# Side-chain swaps in a minibinder against a Crp/Fnr regulator

The target is a Crp/Fnr family transcriptional regulator from Bradyrhizobium.

Target sequence: MEFVQRSPNRLLAHLSRDDFDLVGGHLRTTQLVHAAELVAAGDDLVDAYFPHSGVISLVVRLTGGEATEIAMIGRDSVFGASAALAGPTALTTAVIQSPGTCSAMPIRRLKEAADQSPTLRAILIRHEQAIFVQAQQSAGCIASHPAMARLARWLLRAKDAGGCDELDFTQEFLGQMLGVRRNAVSYVAAELQKKGAIRFNRGRILITDAIKLEAIACECYGTVKNELSQLKRNPLT

Starting minibinder: SPNETPDQFRRRYAKPAYQAVRRLGPQLRPIMADNLGWAIRAGEPKSTVRRLARELAEFGATIAEIKEIIKLY

In silico complex, binder last:
């Protein structure tokens, strides 16, 4: 009985035995409930979250109520590692975009583990750098790319993060995440469906042809995917 | 503006995304400096250390600050 995968979360699954031993005893399984807020910007993080499924969206809210998503955290990463590496204050609001389950642990315990293990510390830093890359690409994408390409990018990133081809959300919420009007979401989704890349019906999108969808997506999808693919390797070896 | 172009509407939402990047970058810089220090301590190849140092400079660290980190480790 060798190397049974210790977690559905890819960060946890790729830890060395020594590093997993530092964190594994502190992990608990919890639910990611759609639309729940894990933390508001300005509040202190108490737990780190390692998704098994589902998607955590990192959002910036304006005083007028508009929200812009800058990053997604799913089964390939962790939310909350910044508080184990730096100060405890959340810089963005975190909302459950897609439901699922995750492993959670106290930030205090993750900090202790990272202080004991240079390898674990380096892994967590790489994941924080990946969040920053997502934020940079999101800002550039919103400023520069057409709505259809942005929606295709968003759907592919959500699929990669959540591990599922079916995505639930309201058109209003997706419009806010993309920075477009709600009725523009319907129009762009209809165009993607016409091209055979998705099926769209009443707050649900099913990706039917990921290859076509990737061809439509802006370059930002590939940039983030490449950065996230680097997270599988021990950053110190 | 009931039918501003999609580009005009989109640009109104780009501002908060840029503001988020401006807040996240300064938070990340000390973490990246620590990563450079840990890489040196772990004995990573000089090419890796140089790459991490360059990334840190791209986030606004001065050459003097980077040299001090390398000198300490």
């Amino acid at each position: 009985m060798e190397f049974v995968q210790r977690s559905p979360n890819r960060l946890l699954a790729h830890l060395s035995r020594d590093d997993f031993d530092l964190v594994g005893g502190h992990l608990r399984t919890t639910q990611l409930v759609h639309a729940a807020e894990l933390v508001a910007a300005g509040d202190d993080l108490v737990d780190a979250y390692f998704p098994h499924s589902g998607v955590i969206s990192l959002v910036v809210r304006l005083t007028g109520g508009e929200a812009t998503e800058i990053a997604m955290i799913g089964r390939d990463s962790v939310f909350g590692a910044s508080a184990a590496l730096a100060g405890p204050t959340a810089l963005t609001t975190a909302v459950i975009q897609s439901p699922g389950t995750c492993s959670a642990m106290p930030i205090r315990r993750l900090k202790e583990a990272a202080d004991q293990s240079p390898t674990l510390r380096a892994i967590l830093i790489r994941h924080e750098q990946a969040i920053f890359v997502q934020a940079q690409q999101s800002a550039g994408c919103i400023a520069s790319h057409p709505a259809m390409a942005r929606l295709a990018r968003w759907l592919l990133r959500a699929k990669d993060a959540g591990g599922c081809d079916e995505l639930d959300f309201t058109q209003e919420f997706l419009g806010q995440m993309l920075g477009v009007r709600r009725n523009a979401v319907s129009y762009v989704a209809a165009e993607l469906q016409k091209k055979g890349a998705i099926r769209f019906n009443r707050g649900r999108i099913l990706i039917t042809d990921a290859i076509k969808l990737e061809a439509i997506a802006c370059e930002c999808y590939g940039t983030v995917k490449n950065e996230l693919s680097q997270l599988k390797r021990n950053p110190l070896t | 503006s009931p039918n501003e172009t999609p580009d005009q509407f989109r640009r109104r939402y780009a501002k908060p995304a840029y503001q988020a990047v401006r807040r996240l970058g300064p938070q990340l810089r000390p973490i990246m400096a620590d990563n450079l220090g840990w890489a040196i301590r772990a004995g990573e190849p000089k090419s890796t250390v140089r790459r991490l140092a360059r990334e840190l400079a791209e986030f606004g660290a001065t050459i003097a600050e980077i040299k001090e980190i390398i000198k300490l480790y």

All structures and binding effects described here are computed rather than measured.

1. The binder swap Trp38Arg is expected to enhance affinity. In helix 1, tryptophan rests against target Pro118 and Arg121. Arginine keeps the Arg121 contact and adds a salt bridge to target Asp115, which seems to outweigh the cost of bringing like charges together. This candidate becomes the template, the design on which further swaps are made.

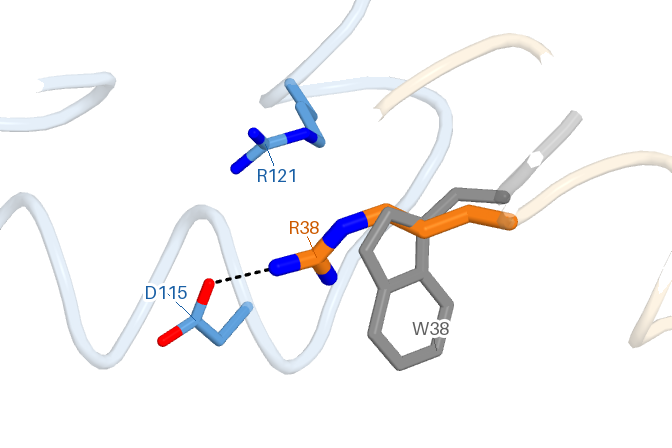
Trp38Arg beside target Asp115 and Arg121, with the old side chain gray, the new one orange and target residues blue. Here and below, any dashes link polar atoms that lie close in one sampled model; the text follows the consensus of the predictions, so the two can differ.

2. With Pro16Ala, predicted affinity increases. Proline touches target Val60, Leu62 and Thr68. Alanine reaches only Leu62, but binder Arg12 and Tyr13 now meet that leucine too, and Tyr13 lies against Thr68. Proline cannot donate a backbone hydrogen bond, so removing it may let helix 1 settle better. The template takes on Ala16.

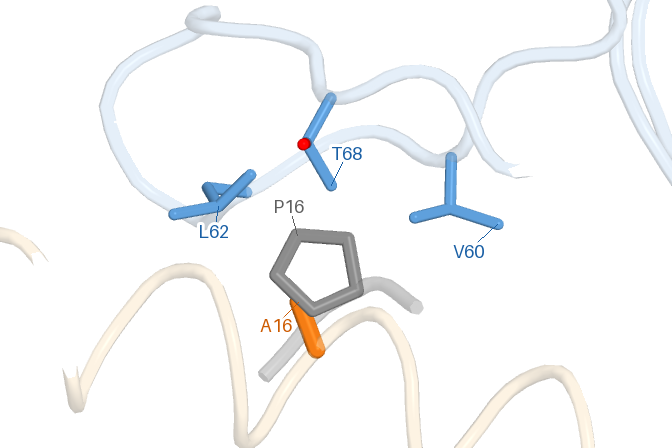
Pro16Ala with target Val60, Leu62 and Thr68.

3. The candidate carrying Phe9Tyr, Arg12Asn, Tyr13Thr and Asp34Tyr is far inferior by the score. It yields no reliable pose, so only the old contacts offer clues. Binder Phe9 and Tyr13 cover the area around target Gly179, while Arg12 and Asp34 form salt bridges with target Glu66 and Arg121, respectively. Removing those charges may contribute.

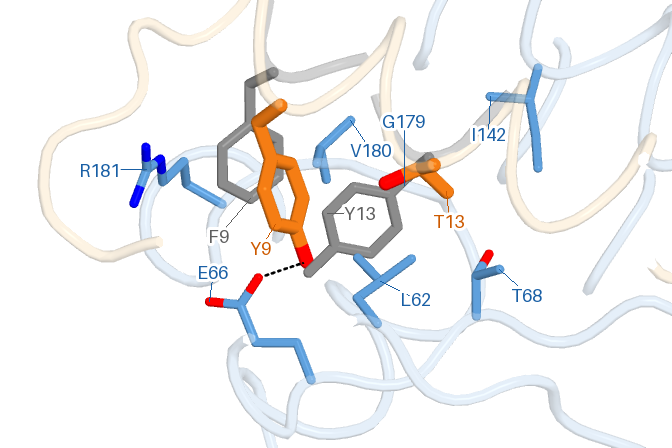
Tyr13Thr and Phe9Tyr near target Glu66, Thr68 and Gly179.

4. Arg23Ile with Met32His is expected to reduce affinity sharply, and the binder cannot be placed with confidence. In the template, Arg23 only grazes target Leu91, and Met32 leans on target Gln129. A rigid, polar ring may fit less easily than flexible methionine, but these modest contacts do not explain so large a loss.

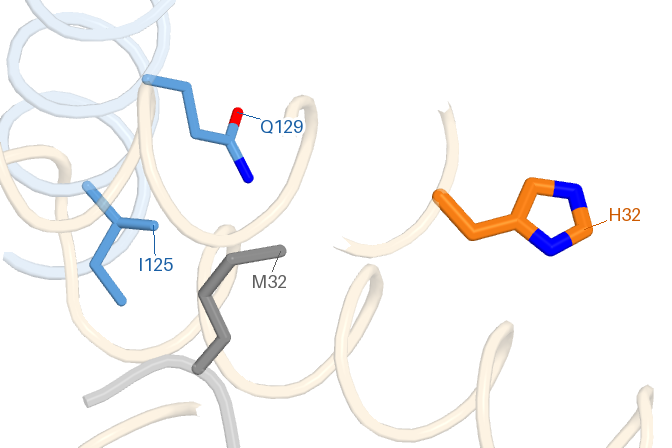
Met32His near target Ile125 and Gln129, overlaid on the template's pose.

5. For Phe9Tyr, Tyr13Val, Val21Leu and Phe59Leu together, the predicted effect is negative. Binder positions 9 and 21 keep their partners. Val13 gives up target Leu62, Glu66 and Gln176 and picks up Ile142, against which binder Arg10 no longer packs. In helix 2, Leu59 loses phenylalanine's hold on target Gln129 and Phe132. Thinner packing is a plausible cause, though no single swap can be blamed.

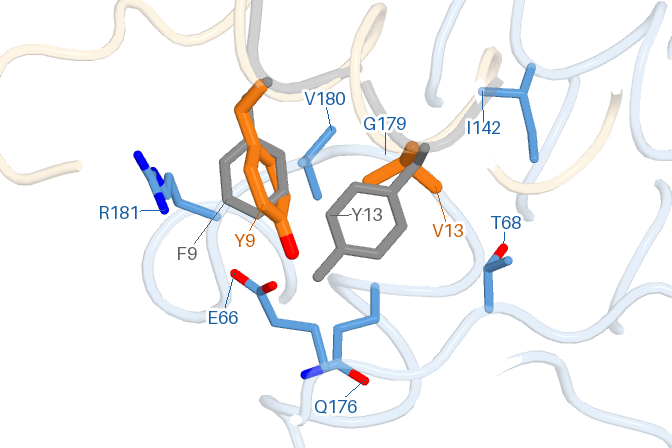
Tyr13Val and Phe9Tyr near target Thr68, Ile142 and Gly179.

6. Pro6Asp leaves predicted affinity essentially unchanged. Proline has no lasting target contact, whereas aspartate forms a salt bridge with target Arg181. Binder Ser1, however, loses its backbone hydrogen bond to that same arginine, so gain and loss may cancel. The template keeps Pro6.

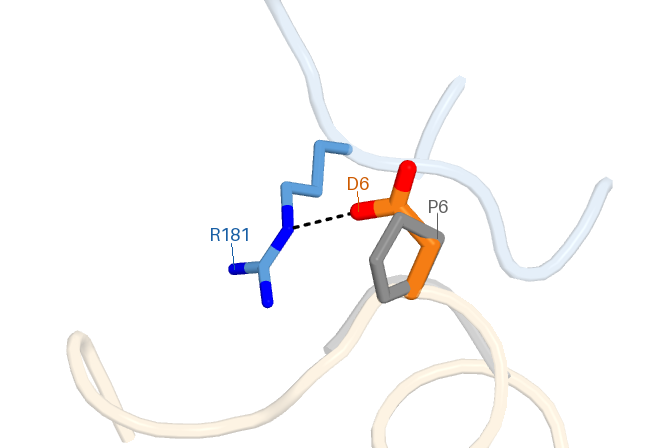
Pro6Asp beside target Arg181.

7. The Asn35Asp candidate is predicted to bind more weakly. Asparagine hydrogen-bonds to target Arg121 and lies against both it and Ile125; aspartate retains only Ile125. Although an acid near an arginine looks attractive, no salt bridge appears, and the neutral amide seems better suited to this spot.

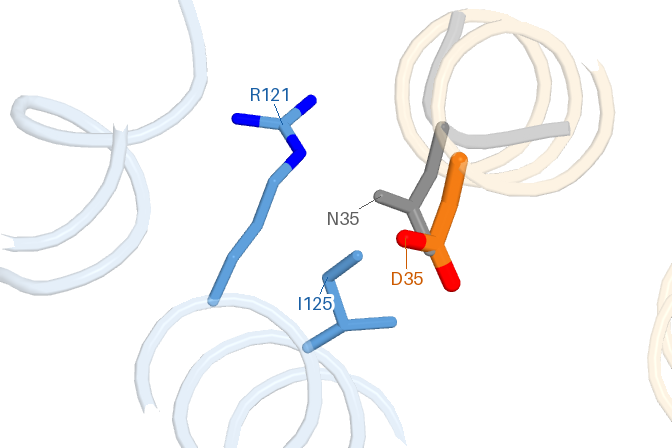
Asn35Asp with target Arg121 and Ile125.

8. With Pro2Ile, Glu4Tyr, Ala17Asn and Leu28Phe, predicted affinity decreases steeply, and no dependable pose emerges. The template's loop positions 2 and 4 lie by target Arg181. Its Ala17 faces target Ala139, and its Leu28 fits among target Glu128, Gln129 and Phe132. Enlarging these helix residues could crowd the interface, although their effects cannot be separated from the loop swaps.

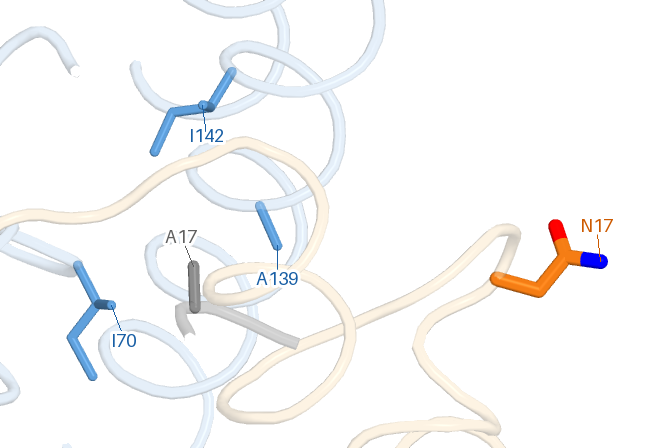
Ala17Asn near target Ile70, Ala139 and Ile142, overlaid on the template's pose.

9. Pairing Tyr13Glu with Arg51Lys has a strongly negative predicted effect, and the binding pose is uncertain. Binder Tyr13 spans target Leu62, Glu66, Thr68, Gln176 and Gly179, while binder Arg51 hydrogen-bonds to the backbone of target Pro235. Lysine preserves the charge, but glutamate would bring an acid onto a partly nonpolar patch beside Glu66, making it the likelier cause.

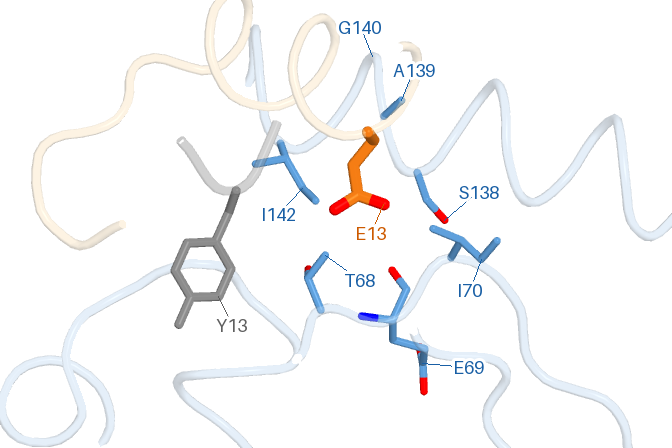
Tyr13Glu near target Thr68, Glu69 and Ile142, overlaid on the template's pose.

10. Ala16Pro plus Val21Thr gives a candidate predicted to bind much more weakly, without a trustworthy pose. In the template, Ala16 touches target Leu62, and Val21 meets target Phe132, Ala135 and Gln136. Restoring proline reverses the gain of candidate 2 and may strain the helix; threonine's share is unknown.

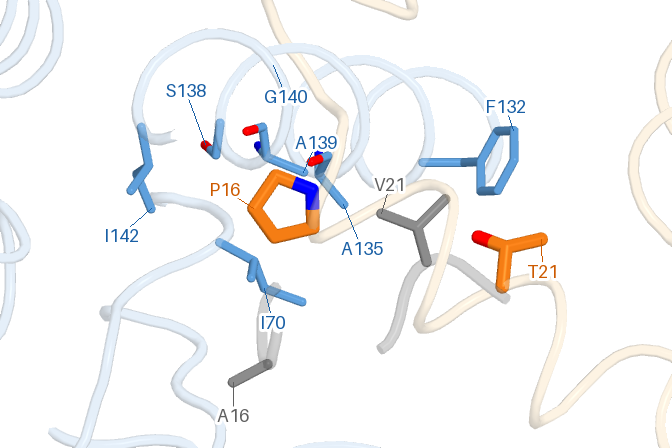
Ala16Pro and Val21Thr near target Ile70, Phe132 and Ala139, overlaid on the template's pose.

11. The combination of Tyr18Met, Arg38Gln, Arg51Asp and Glu55Trp is inferior by the score. Met18 keeps target Ala139 but loses Ala143, and binder positions 38 and 51 fall out of steady contact. Trp55 finds target Gln129, Val133 and Glu227. That new packing apparently fails to repay the losses, which include the salt bridges from Arg38 to target Asp115 and from Glu55 to target Arg126.

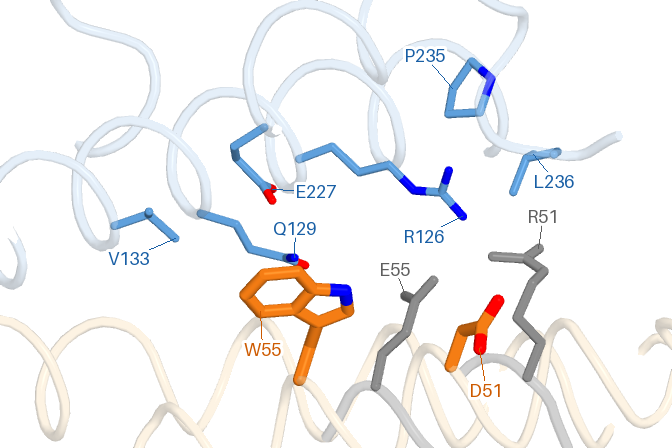
Glu55Trp and Arg51Asp near target Arg126, Gln129, Glu227 and Pro235.

12. With Arg10Gln and Pro30Asp, predicted affinity increases greatly. Arg10 hydrogen-bonds to the backbone of target Ile142 and Ala143 but sits close to the positive target Arg150. Glutamine keeps the Ile142 bond without that charge. Position 30 has no steady target contact before or after. Elsewhere, binder Leu24 gains target Thr92, and binder Arg51 loses its bond to target Pro235. Relief of repulsion is a reasonable explanation, though neither swap is tested alone. Both enter the template.

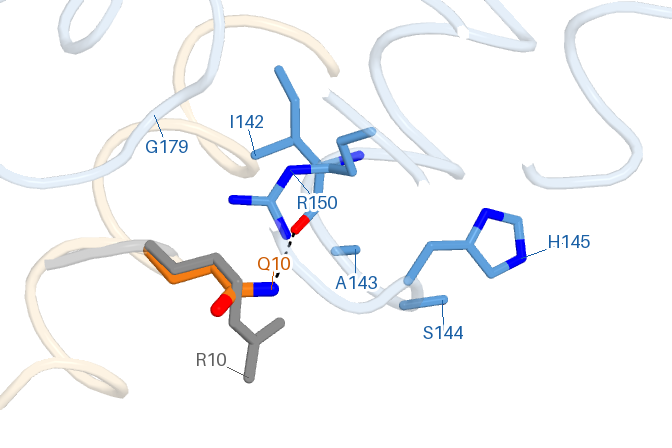
Arg10Gln with target Ile142, Ala143 and Arg150.

13. A candidate bearing Tyr13Val, Val21Thr, Pro26Leu and Phe59Leu is predicted to bind more tightly. Val13 sits against target Leu62, Thr68, Ile142 and Gly179, and binder Phe9 takes over the contact with target Glu66. Thr21 keeps valine's partners and adds a hydrogen bond to the backbone of target Ala135. Position 26 stays off the interface. Binder Leu59 holds target Phe132, joined by binder Thr62 and Ile66 as Leu24 withdraws.

Tyr13Val and Phe59Leu also appear in candidate 5, and Val21Thr in candidate 10, so a losing combination does not rule out its members. All four swaps pass into the template.

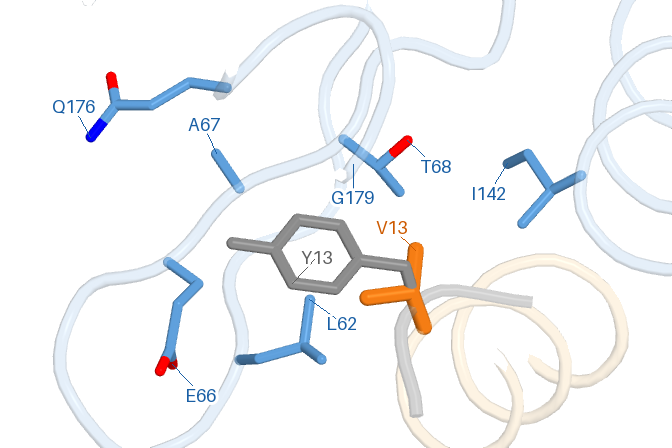
Tyr13Val among target Leu62, Thr68, Ile142 and Gly179.

14. Gln27Pro is expected to reduce affinity greatly. Either residue touches target Leu91, but binder Tyr18 now loses target Ala139, and binder Thr62 and Ile66 leave target Phe132. A salt bridge gained between binder Asp34 and target Arg121 does not compensate. Such scattered changes suggest that proline distorts helix 1.

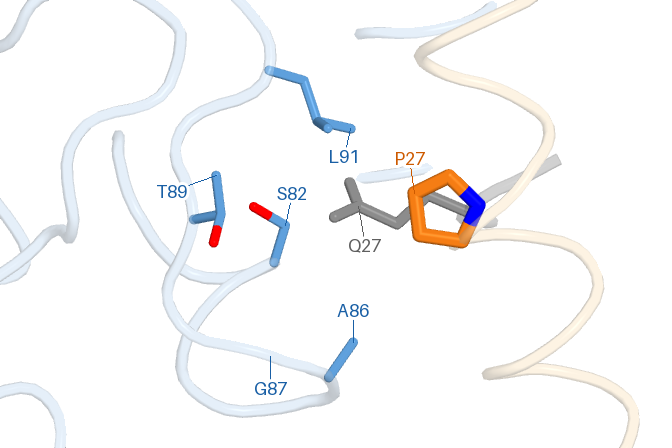
Gln27Pro near target Ala86, Thr89 and Leu91.

15. For Ala14Gly with Thr21Ile, the predicted effect is about neutral. Alanine contacts target Ile142 and Ala143, whereas glycine merely brushes Ile142. Isoleucine forfeits the hydrogen bond to target Ala135 but extends to Ala139. The added packing may balance the losses, and the template stays as it is.

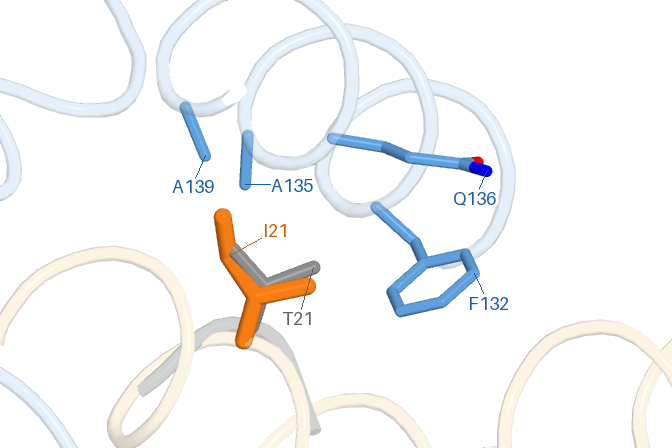
Thr21Ile with target Phe132, Ala135, Gln136 and Ala139.

16. With Val13Thr, Thr21Phe, Leu24Met and Ile31Asn, predicted affinity decreases. Thr13 loses target Gly179, and Phe21 lacks the hydroxyl that bonds to target Ala135. Met24 trades target Leu91 and Thr92 for Ile131, Phe132 and Ala135. Asn31 keeps target Leu85 but loses Ala86 and Ile125. A polar amide probably suits that nonpolar patch poorly, though any of the swaps could contribute.

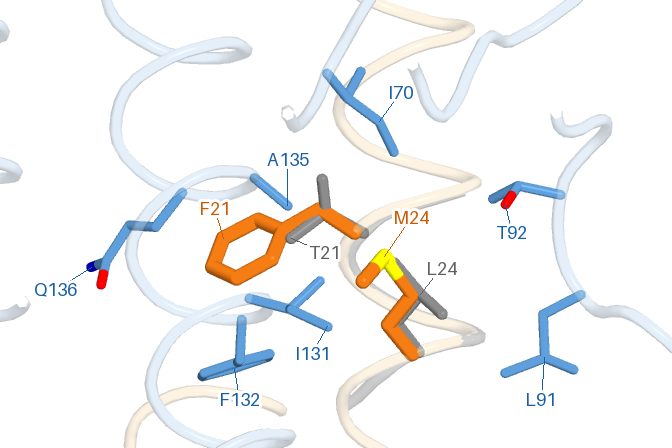
Leu24Met and Thr21Phe near target Leu91, Ile131, Phe132 and Ala135.

The best design overall is candidate 13, which is far superior to the start by the score. It carries Arg10Gln, Tyr13Val, Pro16Ala, Val21Thr, Pro26Leu, Pro30Asp, Trp38Arg and Phe59Leu.

Final sequence: SPNETPDQFQRRVAKAAYQATRRLGLQLRDIMADNLGRAIRAGEPKSTVRRLARELAELGATIAEIKEIIKLY

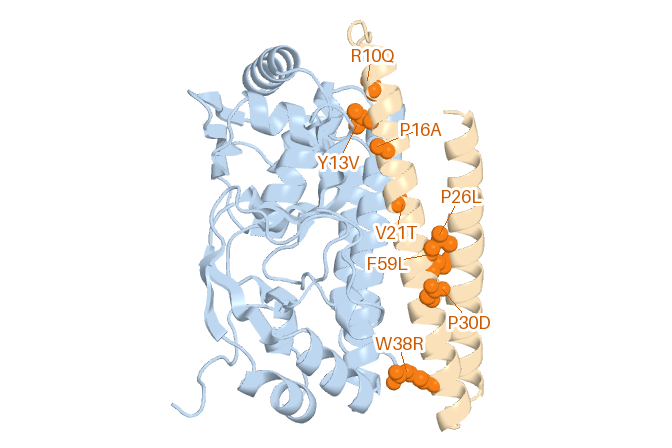
The final complex, with the target pale blue, the binder pale orange and side chains that differ from the start as orange spheres.

Against this target, the predictions favor a largely nonpolar face along helix 1. That means an aromatic ring at binder position 9, an uncharged packing residue at 13, alanines at 16 and 17, a beta-branched residue at 21, and aliphatic side chains at 24, 28 and 31. Helix 2 adds packing around target Phe132 through positions 59, 62 and 66.

The favored polar residues are neutral amides at binder positions 10 and 35, arginine at 38 opposite target Asp115, and glutamate at 55 opposite target Arg126. Single swaps argue against proline at 16 or 27 and aspartate at 35. Combined swaps suggest, less firmly, avoiding positive charge beside target Arg150, an acid at 13, extra bulk at 17 or 28, and a polar residue at 31.